Some binding sites offer one greasy pocket to fill. This one is a patchwork. A helix presents lysines and glutamates side by side, neighboring strands add another acid, an arginine and an exposed tyrosine, and polar loops run along the edge. A binder has to match charges that change sign over short distances while still finding enough nonpolar surface to rest on.

The target is a DUF4440 domain-containing protein from Polynucleobacter, and the sequence shown may be one domain of it. The binder is an antibody Fv, with a heavy chain (VH) and a light chain (VL). Every structure and every binding outcome here is computed, with no laboratory measurement behind it.

Target sequence: MAANQNDIEVEAELLERQSVQYIQEQNWDALEAMLDPACQFIAKSGSYDRTSAMKLMKEMNLGPVEFKDFKVTQAGDNLIVSFCIAAIEYRDGTQLSPQFSPRLSVWKTQNGQRKCIAYADLIAS

Starting binder, VH and VL: VH: QVQLQQSGAELVRPGTSVKMSCKAAGYDFKLFRMGWIKQRPGHGLEWIGDIFPPMKWKNYNEKFKVKATLTADTSSVTAYMQLSSLTSEDSAIYYCTRLRRRAAEYWGQGTLVTVSA VL: DIVMTQSPSSLAMSVGQKVTLSCKSSQSVFNIFDDIDRLAWYQQKPGQSPKMLVYFAPDRQSGVPDRFIGSGSGTDFTLTISSVQAEDLADYFCQQSDDLPLTFGAGTKLELK

Numbering is sequential along each chain. In the starting model, VH L31, F32 and F52 cover target Y90, G93, D92 and N61, while VH W57 spreads over the loop around target Q26. VH R101 pairs with target D92. On the light-chain side, VL R38 pairs with target E59 and VL D98 with target K55. Each step below mutates the parent sequence, meaning the best design so far.

Step 1. Up, down, or flat: binding after VH N59I/VL D99P/VL L100G?

Prediction: Down, by a large margin. The parent sequence stays. In CDR-H2, VH N59 hydrogen-bonds to target Q26 and W28; in CDR-L3, VL D99 lies against target K55 and VL L100 grazes K58. The variant has no reliable modelled placement, so its new contacts can't be read. Isoleucine's side chain can't hydrogen-bond and proline carries no charge to offer K55, which may contribute, but the three mutations can't be separated.

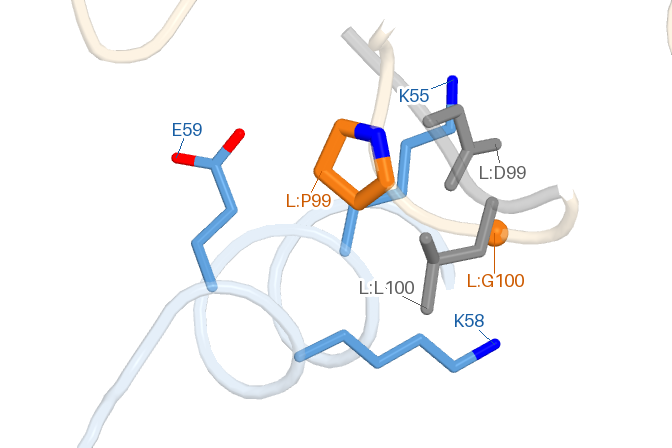
VL D99P and L100G near target K55, K58 and E59, with the old side chains gray, the new ones orange and the target's residues blue. Throughout, dashed lines are the polar contacts of just the one model drawn; the text goes by what most predictions agree on, which may be fewer bonds.

Step 2. Should I prioritize VH R102D when choosing which binders to make?

Prediction: No, deprioritize it; binding falls sharply. The parent sequence stays. VH R102, in CDR-H3, hydrogen-bonds through its side chain to the backbone of target K58 and rests against target E59. The aspartate version can't be placed with confidence. A likely reason is charge: the mutation swaps a positive group for a negative one beside an acid.

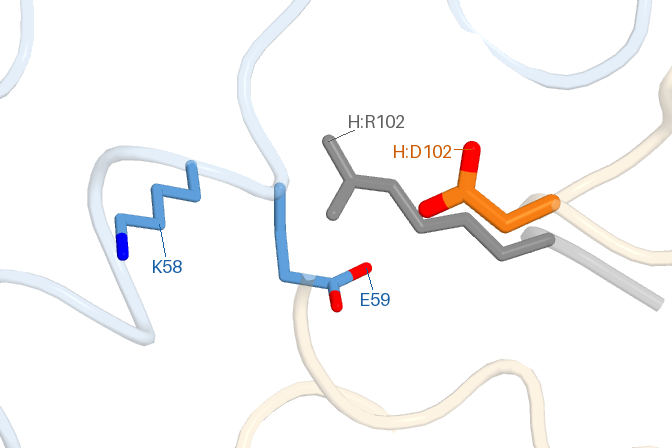
VH R102D beside target K58 and E59.

Step 3. I need a binder at least as good as the parent sequence. Does VH P54K clear that bar?

Prediction: Yes, and it surpasses it. K54 is carried forward. In CDR-H2, P54 has no lasting contact with the target, whereas K54 lies against target Y90. The longer side chain probably helps by covering part of that tyrosine.

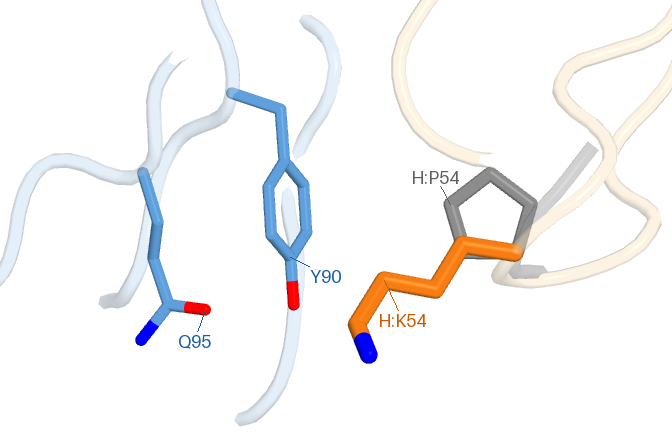
VH P54K near target Y90 and Q95.

Step 4. What's the likely effect of VH F52L?

Prediction: Likely a loss in binding. The parent sequence stays. F52, in CDR-H2, touches both target N61 and Y90. L52 keeps Y90 but loses N61, and although VH M55 now reaches Y90 too, that doesn't make up the difference. The smaller, non-aromatic side chain plausibly covers this spot less well.

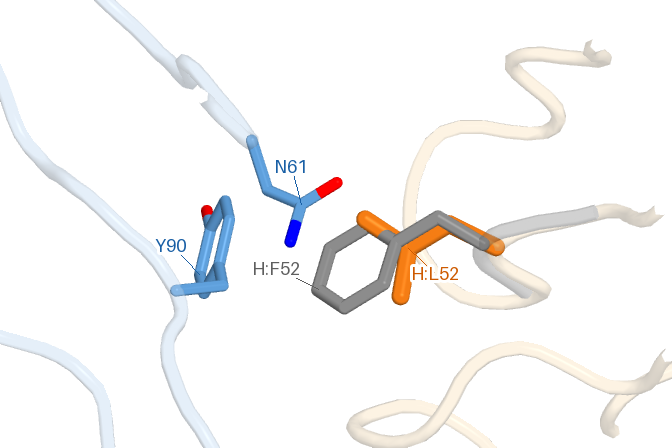
VH F52L near target N61 and Y90.

Step 5. Up, down, or flat: binding after VH F52W/VH R102V/VL D99Y?

Prediction: Down, and far down. The parent sequence stays. Before the change, F52 covers target N61 and Y90, R102 forms a salt bridge with target E59, and VL D99 sits against target K55. No dependable pose emerges for the variant. Two of the mutations remove charges that face opposite charges on the target, a plausible part of the loss, though no single mutation can be blamed.

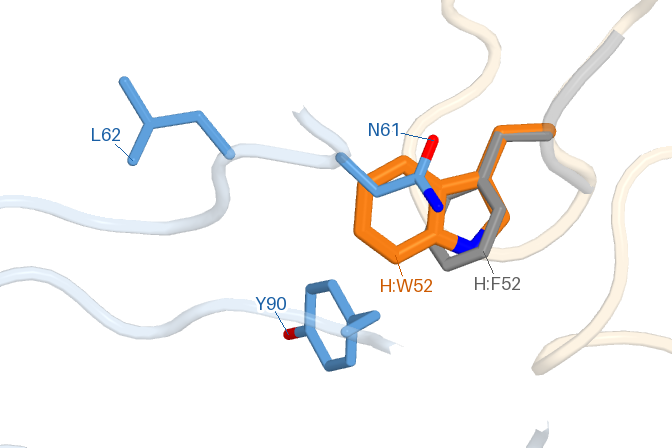
VH F52W laid onto the earlier design's pose, near target N61, L62 and Y90.

Step 6. Should I prioritize VL R38K when choosing which binders to make?

Prediction: No, deprioritize it; binding falls. The parent sequence stays. R38 is in CDR-L1, where it forms a salt bridge with target E59, and K38 forms the same one. Elsewhere the model even gains contacts, including a hydrogen bond from the backbone of VH R101 to target D92. The contacts don't explain this loss.

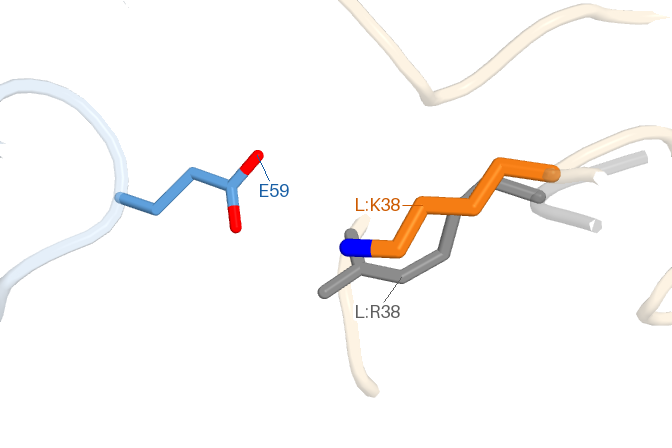
VL R38K beside target E59.

Step 7. I need a binder at least as good as the parent sequence. Does VH F32Y/VL F33D/VL D99E clear that bar?

Prediction: No, it falls short. The parent sequence stays. In CDR-H1, Y32 keeps F32's contacts with target D92 and G93. In CDR-L1, D33 still meets target L56 but loses R91, and in CDR-L3, E99 only brushes K55. VH W57 also lets go of target Q24 and G63, and VH N59 loses its hydrogen bond to Q26. The weakened light-chain contacts may matter, but the step doesn't isolate them.

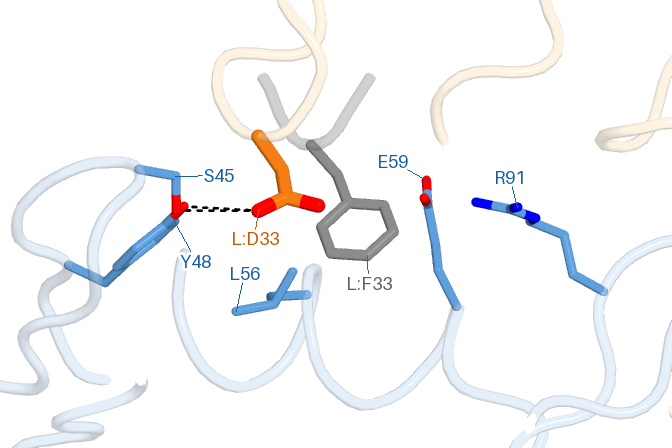
VL F33D near target S45, Y48, L56, E59 and R91.

Step 8. What's the likely effect of VH F32Y/VH F52Y/VH N59L?

Prediction: Likely a loss in binding. The parent sequence stays. Y32 again holds target D92 and G93. Y52 keeps Y90 but gives up N61, and L59 is left with only slight contact where N59 hydrogen-bonds to target Q26 and W28. VH R102 also loses its salt bridge with E59. Leucine's side chain can't form hydrogen bonds, so the change at 59 is a reasonable suspect, not a proven one.

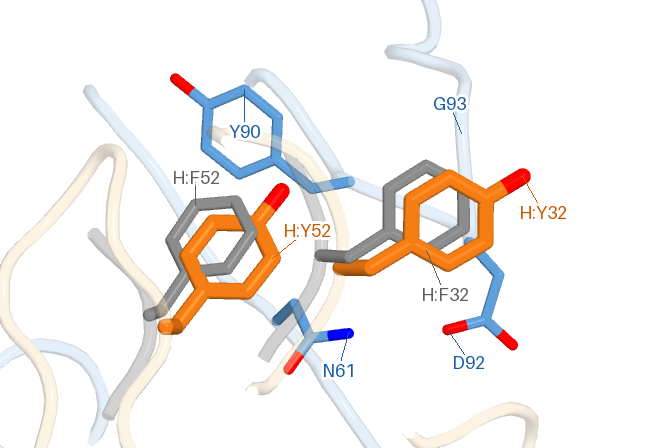
VH F32Y and F52Y near target N61, Y90, D92 and G93.

Step 9. Up, down, or flat: binding after VH R100T/VL D98E/VL D99Y?

Prediction: Down, by a wide margin. The parent sequence stays. R100, in CDR-H3, comes only lightly near target D92. VL D98 forms a salt bridge with target K55, and D99 rests against the same lysine. The variant's pose is too uncertain to interpret. Glutamate preserves the charge at 98 but tyrosine removes it at 99, which may weaken the match to K55; the shares remain unknown.

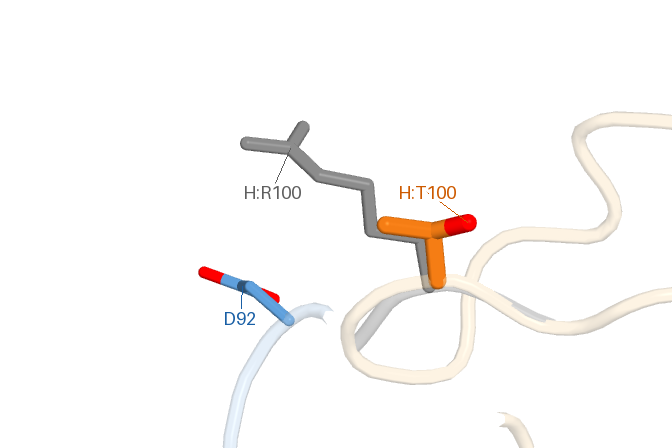
VH R100T laid onto the earlier design's pose, near target D92.

Step 10. Should I prioritize VL R38H when choosing which binders to make?

Prediction: No particular reason; binding is about unchanged. The parent sequence stays. H38 loses the salt bridge with target E59 and has no lasting target contact. On the heavy chain, N59 loses its hydrogen bonds to target Q26 and W28, while M55 gains Y90 and W57 gains N61. The salt bridge at 38 therefore looks dispensable, although the contacts don't say why histidine fares better than lysine.

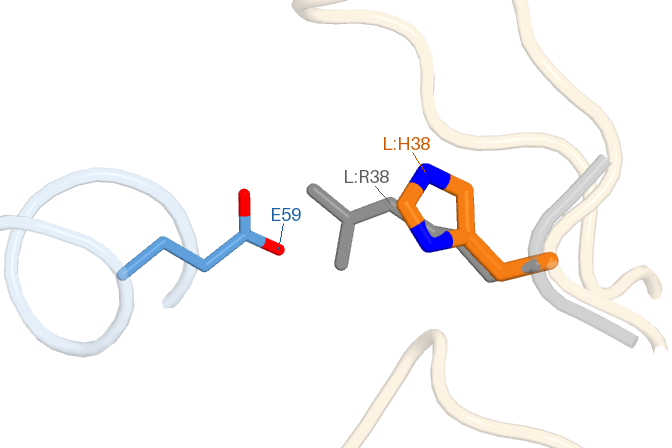
VL R38H beside target E59.

Step 11. I need a binder at least as good as the parent sequence. Does VH L31M/VH F32W/VH R100K clear that bar?

Prediction: Yes, it roughly matches it. The parent sequence stays, since there is no clear gain. In CDR-H1, M31 keeps target Y90 and G93 and adds T94 and Q95, while W32 keeps D92 and G93. K100 remains only lightly near D92. Each mutation preserves the general character of the side chain, nonpolar, aromatic or positive, which probably explains the tolerance.

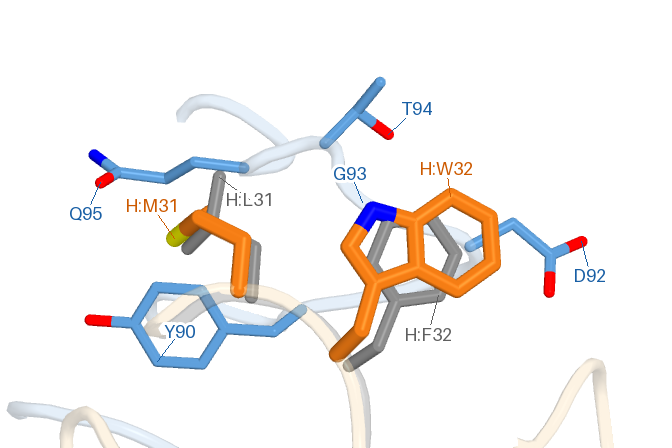
VH L31M and F32W near target Y90, D92, G93, T94 and Q95.

Step 12. What's the likely effect of VH R102I/VL F33Y/VL L100M?

Prediction: Likely a loss in binding. The parent sequence stays. I102 loses everything R102 has: the hydrogen bond to the backbone of target K58 and the contacts with E59, salt bridge included. Y33 keeps L56 but loses R91, and M100 no longer holds K58. Isoleucine has no charge to offer E59, a likely contributor in a step that mixes three changes.

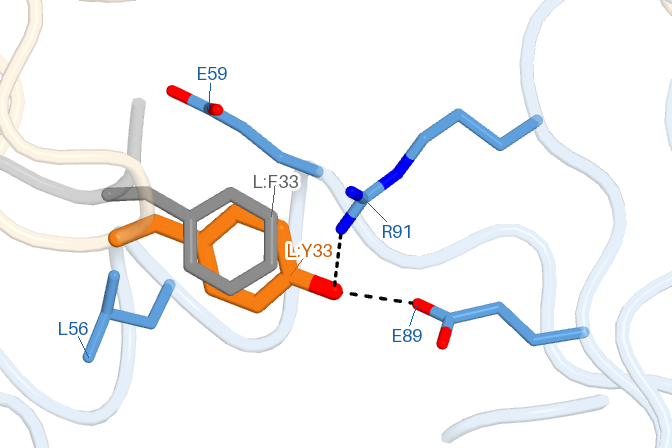
VL F33Y near target L56, E59, E89 and R91.

Step 13. Up, down, or flat: binding after VH M55L?

Prediction: Up. L55 joins K54 in the parent sequence. M55, in CDR-H2, merely skims target P64 and Y90; L55 settles against N61 and Y90. The surroundings shift as well: the backbone of VH K58 gains a hydrogen bond to target Q26, while N59 loses its bonds to Q26 and W28. The firmer nonpolar contact at 55 is the likeliest source of the gain.

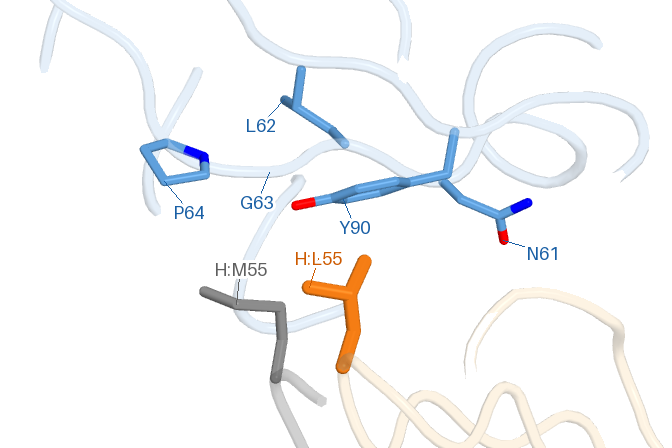
VH M55L near target N61, L62, G63, P64 and Y90.

Step 14. Should I prioritize VH L31Y when choosing which binders to make?

Prediction: No, deprioritize it; binding falls. The parent sequence stays. Y31 touches the same target residues as L31, Y90 and G93, so the contacts offer no explanation. Adding an aromatic ring beside a target tyrosine isn't automatically an improvement.

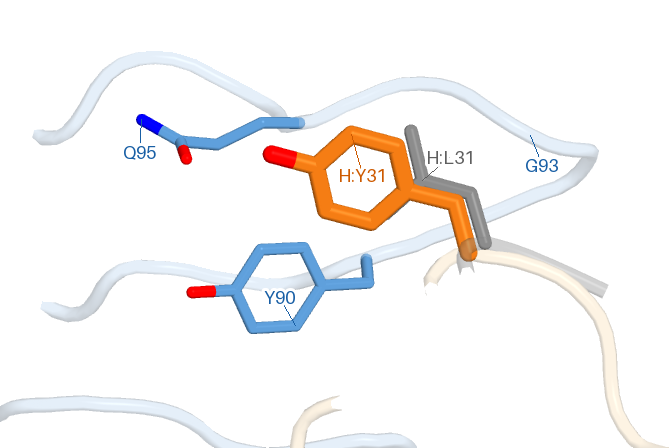
VH L31Y near target Y90, G93 and Q95.

Step 15. I need a binder at least as good as the parent sequence. Does VL F33L clear that bar?

Prediction: Yes, it roughly matches it. The parent sequence stays. F33 touches target Y48, K55 and L56; the smaller L33 keeps only L56. Since binding hardly moves, the aromatic ring probably contributes little here.

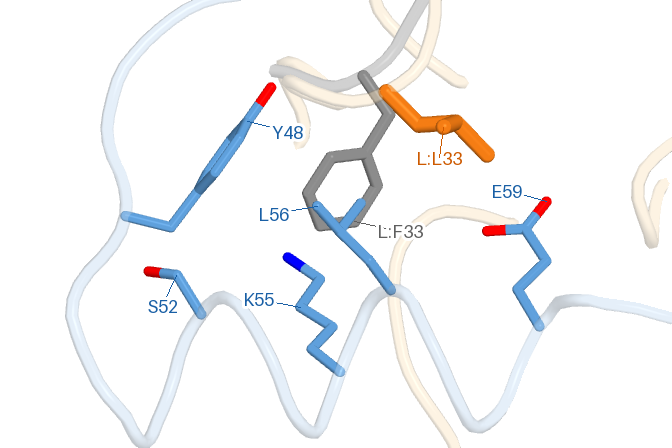
VL F33L near target Y48, S52, K55, L56 and E59.

Step 16. What's the likely effect of VH W57N/VL F33R/VL R38T?

Prediction: Likely a large gain in binding. All three mutations are carried forward. N57 keeps target Q26 but gives up W57's broad contacts, among them I23, M60 and L62. T38 drops the salt bridge with E59. R33, by contrast, forms a new one with target E89 while resting against L56 and R91, despite the like charge of R91. VH R100 and R101 also gain contacts, with D92 and R91. The new salt bridge is a plausible driver, but this step alone can't assign the credit.

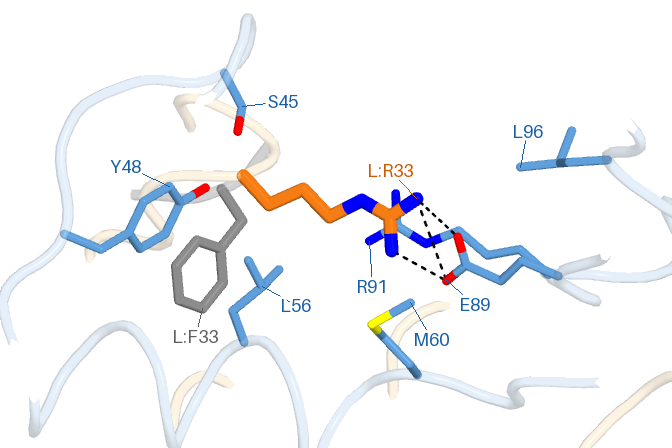
VL F33R near target S45, Y48, L56, M60, E89, R91 and L96.

Step 17. Up, down, or flat: binding after VL R33Y?

Prediction: Down. The parent sequence stays, with R33 in place. Y33 keeps target L56 and R91 and hydrogen-bonds to R91, but the salt bridge with E89 disappears, and VH R101 no longer rests against R91. An uncharged tyrosine can't replace that ionic pairing, the likely reason for the loss. This single mutation supports arginine at 33 in the current design.

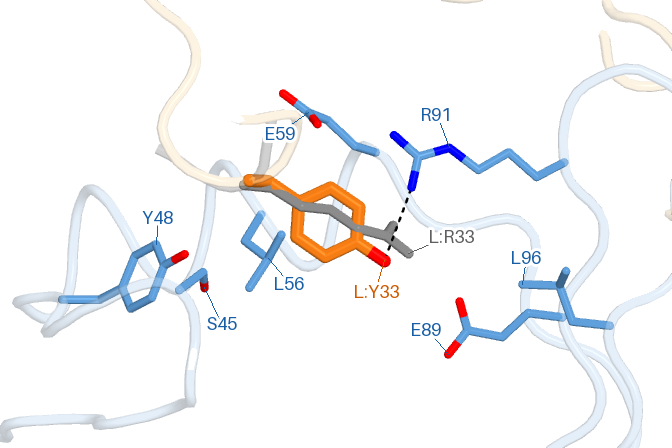
VL R33Y near target S45, Y48, L56, E59, E89, R91 and L96.

The best design overall is therefore the one from step 16, carrying VH P54K/M55L/W57N and VL F33R/R38T. It is predicted to bind far better than the starting design.

Final binder, VH and VL: VH: QVQLQQSGAELVRPGTSVKMSCKAAGYDFKLFRMGWIKQRPGHGLEWIGDIFPKLKNKNYNEKFKVKATLTADTSSVTAYMQLSSLTSEDSAIYYCTRLRRRAAEYWGQGTLVTVSA VL: DIVMTQSPSSLAMSVGQKVTLSCKSSQSVFNIRDDIDTLAWYQQKPGQSPKMLVYFAPDRQSGVPDRFIGSGSGTDFTLTISSVQAEDLADYFCQQSDDLPLTFGAGTKLELK

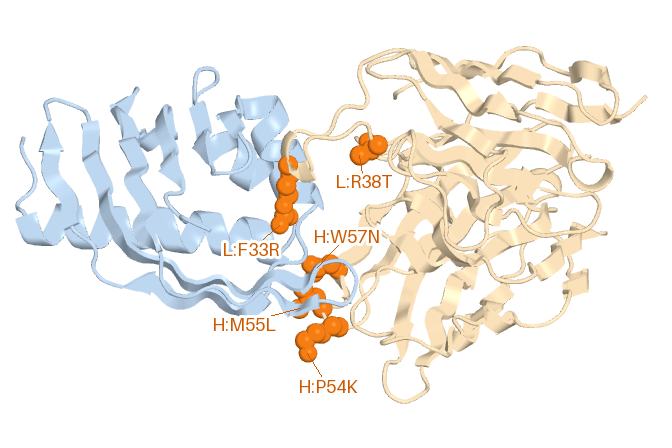
The whole final complex, with the target pale blue, the binder pale orange and the side chains that differ from the start as orange spheres.

What does this target want from a binder? Around target Y90 and N61, the predictions favor a snug, mostly nonpolar surface from VH: phenylalanine at 52, leucine at 55 and leucine at 31, with lysine at 54 lying against the tyrosine. Leucine at 52 and tyrosine at 31 each lose on their own. Position 32 keeps its contacts with any aromatic tried, though only in combined steps.

Charge needs matching residue by residue. VH R102 suits the area around target K58 and E59: aspartate fails badly there alone, and valine and isoleucine appear only in losing combinations. VL R33 suits target E89, and replacing it with tyrosine costs binding. VL D98 and D99 face target K55; every replacement tried at either sits in a losing combination, so keeping both acids is the cautious choice.

Other contacts look negotiable. VL R38 can lose its salt bridge without a predicted penalty, as histidine shows, yet lysine keeps the bridge and does worse. The bulky tryptophan at VH 57 isn't required in the best design, though its own effect is never isolated. The predictions favor avoiding acids beside target E59 and uncharged substitutes where a salt bridge carries weight, and they caution against judging a mutation by how much surface it touches.